Researcher: A tyrosine on a helix marks this site on ribonuclease III from Euryarchaeota, and the binder is a nanobody.

Target sequence: MQEDTDRQAAIRRFLGRPEIGRAHVPAASLAWYDAALTHRSYAHEQGDSGQYPDNERLEFLGDRVLNLVVAEILFRGSGDPEGILSARMEFARNQNLAAMIATAGIGFTDMIRVGCRQEKTPGIIAGALEAFIAALYLDAGLESAKNMVYSLFSDDILNYSTEKNYKKELQEYLQKREMPLPVYELVERDGDDHAPVFSYVVAVGDIPLGRGRGKNKGEATQEAARAALKQVKKSGGPP

Starting nanobody, numbered sequentially along the chain: DVQLVESGGGLVQPGGSLRLSCAASESLISIFPMAWYRQGPGEQRELVAVIFLDGSTNYADSVKGRFTISRDNAKNMVYLLMSNLRPEDTAVYYCNRTRGGPWGQGTQVTVSS

Computed backbone of the complex, before any changes:
């Protein structure tokens, strides 16, 4: 009785976060959220009283809802061609959900119930998140589920992918206009050996388009490409 | 590179009102839910209001019914109208995306008799 009351209060407190806004849900909806946060290892430990649903069916539904919303975030956040969008989506889904929720610092992982010998692995955390998204979808509809995902994850999804694509985006921009490939050159190395700063310039032909700085070649060349993209889009193309 | 500039803070008496403003880039406001946060003396930063892409809003319980978040996409502005202010609302207020990122200087709101 007291444990059920404390758990329900914790779930309601989490649902009351402004990213979600569902503090006052009926008991039937609360059952969806409770099931979403219950791993099969915990449900299995309850034995023949194991009338507790685990989160696996909700995970199935939530996987599809999450796929839709991540695809929408990527589509709206860039002009990338389909192949790049598919690769970015696969990476976001496969590698980072548990890390994104942990970085959000919102206490989600603490609400997941697992069996006494079960460690909360990244897979279990990601599955519980998908199941929770399904519960929100069933409780409050697609727009509420989308609002939560956008609020918690859109920045992480877009920023990760943006870092890796500036050099590729510049190359594609230039190729579409039948221009020469970009060339990256180190023009300056500053700082101490323990904290070096590299400066790169990207040029097309002999015309410099952008300069970038970073702690290594990869970072500096991405920033150079980023600057070049801003310049060529602002002026309608390289001079 | 996201630029966020908060303004509109000041000293007010309990029961008073203020409107905070946030100038944001067009690319930011068009694809991210926007939020207001606050940080009181010795406290952690608290998310107090969210406006989503579909125009819906949510609020922390401590400010519900007293604060209103809104935006003007044509001017690239996000607002927080604060009414019936209490001493507990004293804080530095910040505008950002819902997951944050680089923070601006914020705008100080002080509610004191």
């Amino acid at each position: 009785m007291q444990e059920d009351t404390d758990r329900q209060a914790a779930i309601r407190r989490f649902l009351g976060r402004p990213e979600i806004g569902r503090a006052h849900v009926p008991a039937a909806s609360l059952a969806w959220y409770d099931a979403a946060l219950t791993h099969r290892s915990y449900a299995h430990e309850q034995g023949d009283s194991g009338q507790y649903p685990d989160n696996e069916r909700l995970e199935f539904l939530g996987d599809r809802v999450l796929n839709l919303v991540v695809a929408e975030i990527l589509f709206r956040g860039s002009g990338d061609p389909e192949g790049i969008l598919s690769a970015r989506m696969e990476f976001a889904r496969n590698q980072n959900l548990a890390a994104m929720i942990a970085t959000a610092g919102i206490g989600f992982t603490d609400m997941i119930r697992v069996g006494c010998r079960q460690e909360k692995t990244p897979g279990i955390i990601a599955g519980a998140l998908e199941a929770f998204i399904a519960a929100l979808y069933l409780d409050a509809g697609l727009e509420s589920a989308k609002n939560m995902v956008y609020s918690l994850f859109s920045d992480d999804i877009l920023n990760y992918s943006t870092e890796k694509n500036y050099k590729k985006e510049l190359q594609e921009y230039l190729q579409k206009r039948e221009m020469p490939l970009p060339v990256y050159e180190l023009v300056e190395r500053d700082g101490d050996d323990h904290a070096p700063v590299f400066s790169y310039v990207v040029a097309v032909g002999d015309i410099p388009l952008g300069r970038g700085r970073g702690k290594n070649k990869g970072e500096a060349t991405q920033e150079a490409a980023r600057a070049a993209l801003k310049q060529v889009k602002k002026s309608g193309g390289p001079p | 590179d996201v630029q966020l500039v908060e303004s509109g803070g000041g000293l007010v008496q309990p029961g008073g009102s203020l409107r905070l403003s946030c100038a944001a880039s067009e690319s930011l406001i068009s694809i991210f839910p926007m939020a207001w946060y606050r940080q009181g003396p010795g406290e952690q930063r608290e998310l107090v209001a969210v406006i989503f892409l579909d125009g819906s809003t949510n609020y922390a319980d401590s400010v519900k019914g007293r604060f209103t978040i809104s935006r003007d996409n044509a001017k690239n502005m996000v607002y927080l109208l604060m009414s019936n202010l209490r001493p507990e609302d004293t804080a530095v207020y910040y505008c950002n995306r819902t997951r944050g990122g680089p923070w601006g200087q914020g705008t100080q709101v002080t509610v004191s008799s």

How do they meet?

Modeller: All the structures and binding effects here are computed, and confirming them would take experiments. That tyrosine, target Tyr150, lies against binder Pro33 and Leu53. The binder's three CDR loops cover the target from Glu143 to Asp156, while CDR2 and framework Leu47 reach a target loop at Pro18.

Researcher: How does T98Q alter the interaction?

Modeller: The predicted interaction is greatly diminished. In CDR3, Thr98 rests against target Ser151 and hydrogen-bonds to its backbone. The longer glutamine may not fit there, though the variant has no reliable pose to inspect.

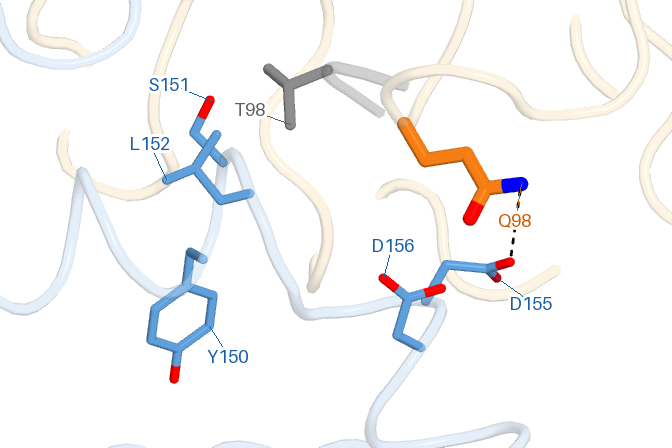
T98Q is shown with the old side chain gray, the new one orange, and target residues including Ser151 and Asp155 blue. In every panel, a dashed line is a polar contact in that particular model; some don't hold up in repeat predictions, and the text doesn't count them.

Researcher: How does I31V/F52Y/D54N compare with the parent sequence, our best so far?

Modeller: Binding is likely much impaired. Binder Ile31 grazes the target, Phe52 lies on target Glu19 and Asn147, and binder Asp54 sits near the similarly charged target Glu143. The added tyrosine hydroxyl might crowd the interface, but no convincing complex emerges and no replacement is isolated.

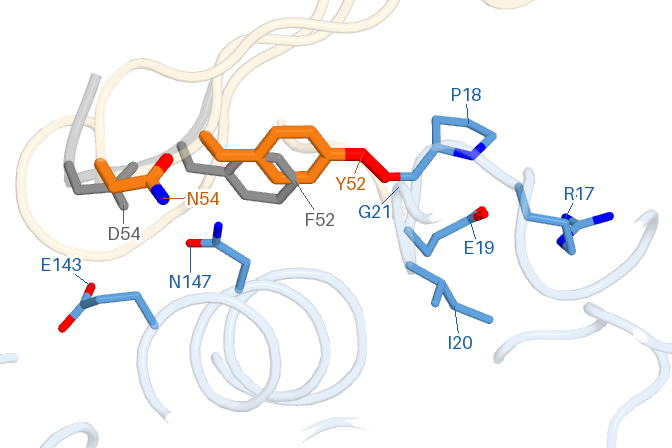
F52Y and D54N are shown with target Glu19, Glu143 and Asn147.

Researcher: What would you expect from F32L/F52K?

Modeller: Expect far weaker binding. Two binder rings disappear: Phe32 in CDR1, against target Ser154 and Asp155, and Phe52 in CDR2. Lost surface or a partly buried lysine charge could be responsible, but the variant's placement is uncertain.

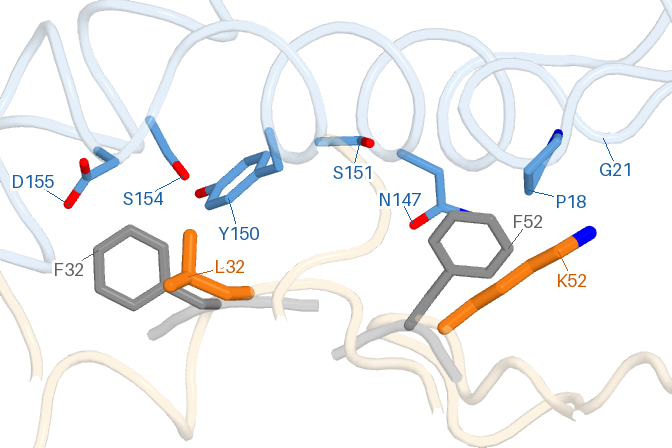
F32L and F52K appear with target Asn147, Ser154 and Asp155.

Researcher: Does the nanobody bind better with V50I/D54N/Y59I?

Modeller: Yes, it is predicted to bind better, and this becomes the parent sequence. In CDR2, Ile50 keeps valine's contact with target Pro18 using a larger side chain. Binder Asn54 removes a negative charge beside target Glu143, while Ile59 loses tyrosine's glancing contact with Pro18. Less repulsion and fuller packing are both plausible, and this step cannot separate them.

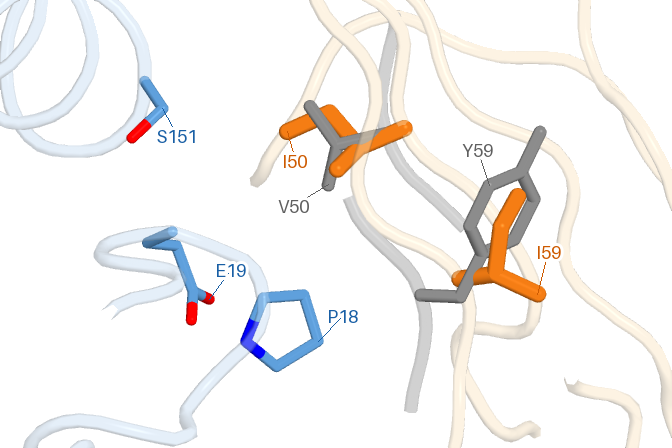
V50I and Y59I are shown with target Pro18, Glu19 and Ser151.

Researcher: What does L53E/R99I do to the interaction?

Modeller: It sharply diminishes the modelled interaction, leaving no dependable pose. Binder Leu53 covers target Tyr150, a job poorly suited to charged glutamate. Binder Arg99 forms a salt bridge with target Asp156 and hydrogen bonds to the backbones of Thr103 and Leu152, which isoleucine's side chain cannot do. Either loss could matter.

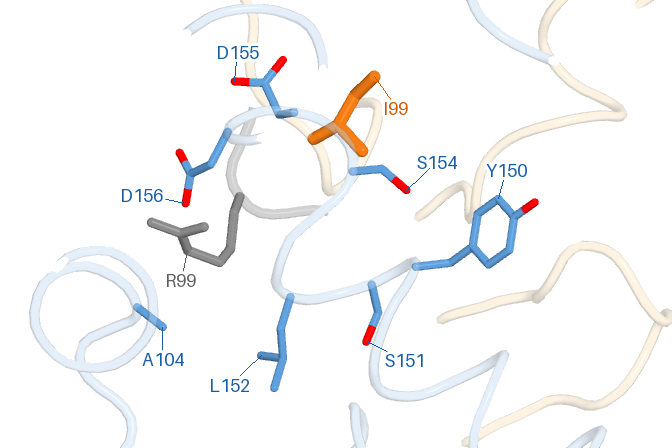
R99I is laid onto the earlier design's pose, with target Ala104, Leu152 and Asp156.

Researcher: What is the expected outcome of S30L/R97L?

Modeller: Binding is likely far poorer than the parent's. Binder Ser30 hydrogen-bonds through its backbone to target Arg76, and binder Arg97 pairs with target Asp155. Leucine could in principle keep the backbone bond but not the salt bridge. Without a trustworthy pose, the cause stays open.

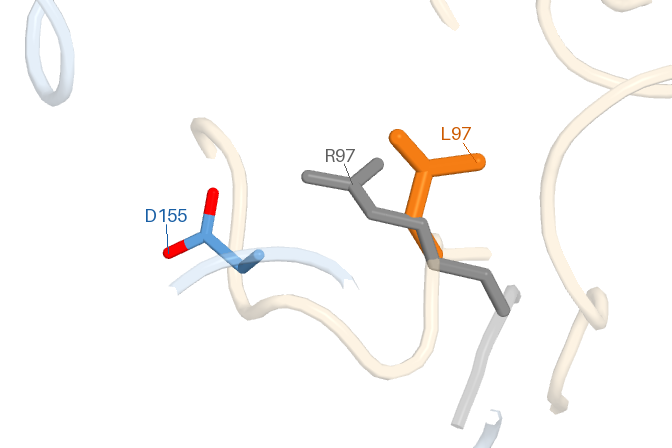
R97L is shown with target Asp155.

Researcher: Suppose F52D/R97Y were tested against the target?

Modeller: Expect much weaker binding, with no clear docking arrangement. Aspartate puts a small charged group where binder Phe52 meets target Asn147, and tyrosine removes the charge pairing with target Asp155. This step alone cannot apportion the damage.

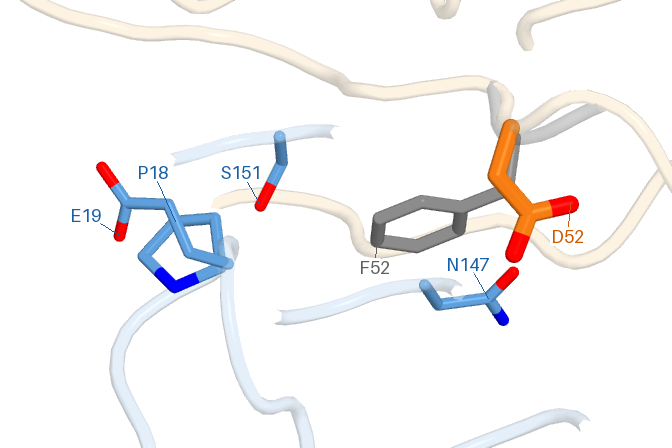
F52D is overlaid on the earlier design's pose, with target Glu19 and Asn147.

Researcher: Is binding better with S30M/R97M/R99Y?

Modeller: No, it is predicted to be far worse. Besides changing binder Ser30 near target Arg76, this removes both CDR3 arginines that pair with target Asp155 and Asp156. Losing both charges beside an acidic patch may be costly, although the variant cannot be placed with confidence.

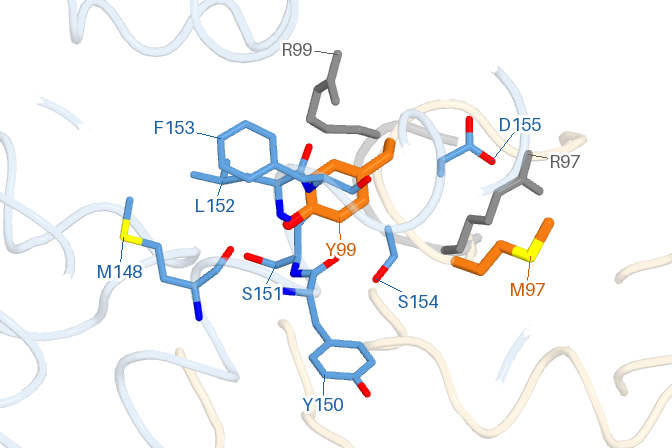
R97M and R99Y are laid onto the earlier design's pose, with target Leu152 and Asp155.

Researcher: How does F32H alter the interaction?

Modeller: The computed interaction is enhanced, and His32 joins the parent sequence. Phenylalanine lies against target Ser154, Asp155 and Leu158. Histidine keeps the Ser154 and Asp155 contacts and adds a hydrogen bond to Ser154, while binder Ile31 now settles against Leu158. A ring with polar nitrogens seems to suit this polar stretch of helix.

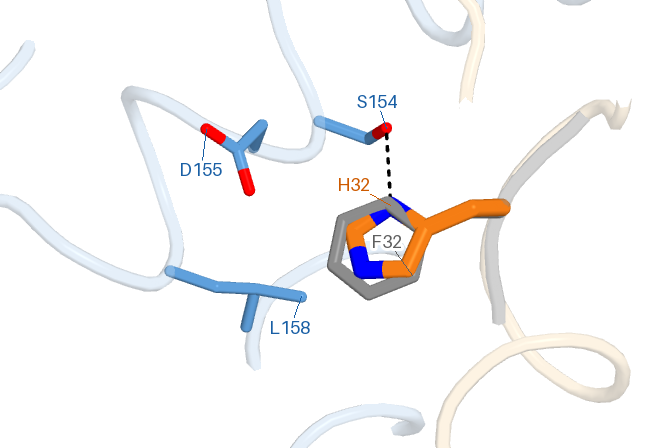
F32H is shown with target Ser154, Asp155 and Leu158, the old binder laid onto the new pose.

Researcher: Where does L53K/N58T/R97G stand relative to that parent?

Modeller: Binding is likely severely impaired, and no credible pose remains. Lysine brings charge to the contact with target Tyr150. Threonine may not reach the backbone of target Pro18, to which binder Asn58 hydrogen-bonds, and glycine removes the side chain facing target Asp155. Any of these could contribute.

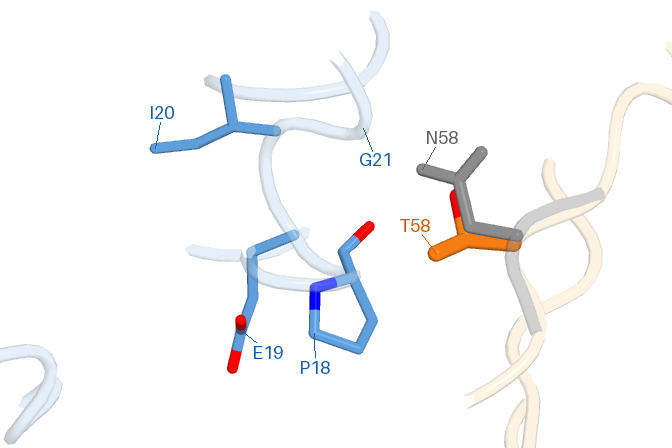
N58T is overlaid on the earlier design's pose, with target Pro18 through Gly21.

Researcher: What should I expect with H32F/T98I?

Modeller: Expect much weaker binding. Binder Phe32 touches target Ser154 and Leu158 without histidine's hydrogen bond, and binder Ile98 touches target Ser151 without threonine's. Elsewhere, binder Ile31 loses target Gly77 and Leu158, and binder Asn54 loses the hydrogen bond it makes to target Glu143 in the parent. Undoing F32H probably explains part of the decline.

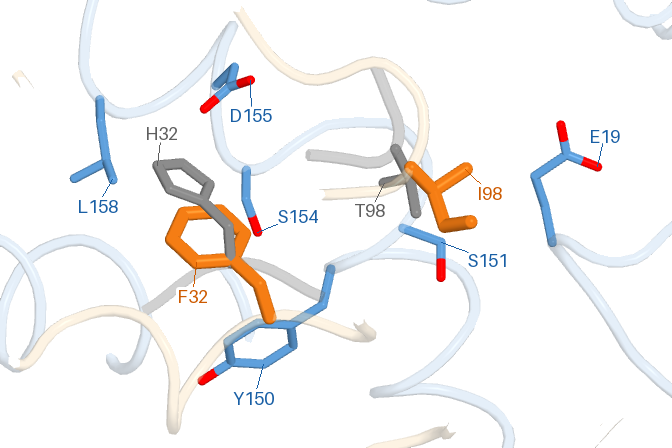
H32F and T98I appear with target Ser151, Ser154 and Leu158.

Researcher: Does R97N make it bind better?

Modeller: No, the prediction is worse. Binder Arg97 lies along target Asp155 and forms a salt bridge with it, whereas the shorter asparagine scarcely reaches it. Packing and charge are lost together, so either could explain the result.

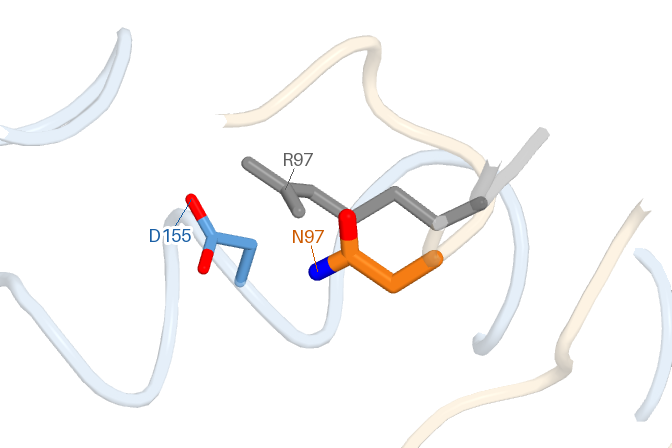
R97N is shown with target Asp155.

Researcher: What effect does T98L have on the interaction?

Modeller: The predicted interaction is diminished. Binder Leu98 leaves target Ser151 for Pro18 and Glu19, and the nanobody shifts. Its His32 gains a hydrogen bond to target Asp155, and its Arg99 a salt bridge to target Glu19. However, His32 no longer rests on target Ser154, and binder Asn54 and Asn58 lose their hydrogen bonds. The gains apparently fail to cover the losses.

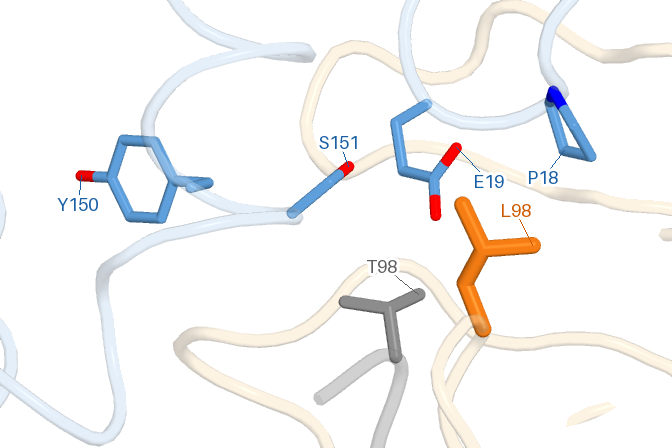
T98L appears with target Pro18, Glu19 and Ser151.

Researcher: How should S30R/R97Y compare with the parent sequence?

Modeller: Binding is likely improved, and both replacements carry forward. Binder position 30 has no lasting target contact before or after, while Tyr97 keeps the packing against target Asp155 without the salt bridge. The nanobody repositions: its Thr98 trades target Ser151 for a hydrogen bond to Asp155, its Leu47 gains target Glu19, and its Arg99 loses the salt bridge to target Asp156. Charge at position 97 therefore seems dispensable here, though the contacts do not reveal which replacement brings the gain.

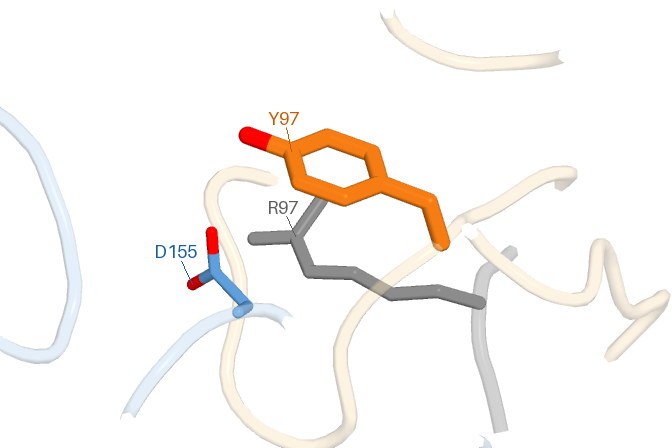
R97Y is shown with target Asp155.

Researcher: What would you expect from F52L/G101A?

Modeller: Expect far weaker binding, with no reliable pose. Leucine replaces the flat ring of binder Phe52 against target Asn147. Binder Gly101 makes no persistent contact, but alanine could restrict the shape of CDR3, so either replacement may be at fault.

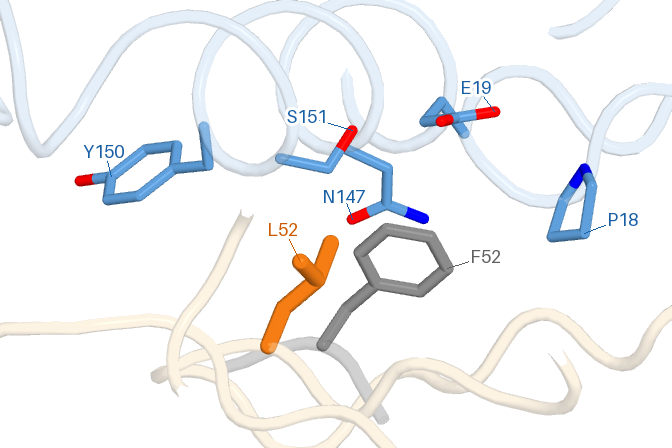
F52L appears with target Glu19, Asn147 and Tyr150.

Researcher: Which design comes out best overall?

Modeller: The one carrying S30R/F32H/V50I/D54N/Y59I/R97Y. It is predicted to bind far better than the start, with a confidently modelled interface.

Final sequence: DVQLVESGGGLVQPGGSLRLSCAASESLIRIHPMAWYRQGPGEQRELVAIIFLNGSTNIADSVKGRFTISRDNAKNMVYLLMSNLRPEDTAVYYCNYTRGGPWGQGTQVTVSS

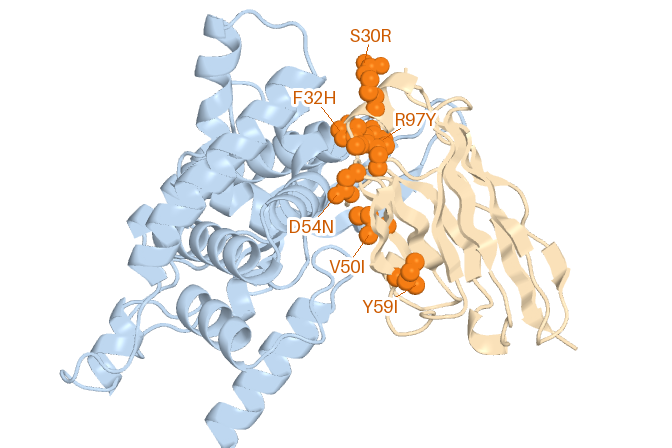
The whole final complex shows the target pale blue, the binder pale orange, and side chains that differ from the start as orange spheres.

Researcher: What does this target want from a binder?

Modeller: The predictions favor nonpolar packing bordered by hydrogen bonds. Binder Pro33 and Leu53 cover target Tyr150, binder Leu47 and Ile50 meet target Pro18, and binder Ile31 reaches target Leu158. Binder Phe52 lies on target Asn147, and every variant replacing it fares far worse, though always alongside other replacements.

For polar contacts, they favor binder His32 at target Ser154, a neutral Asn54 at target Glu143, Ser56 at target Asn147, and Asn58 at the target's Pro18 backbone. In CDR3, they favor a large side chain reaching target Asp155 from position 97, tyrosine or arginine, with the small, hydroxyl-bearing Thr98 beside it and Arg99, which ends up paired with target Glu19.

They argue against bulkier residues at binder position 98 and short ones at 97. Less certainly, because those replacements come in combination, they also disfavor charges at 52 or 53 and the loss of Arg99.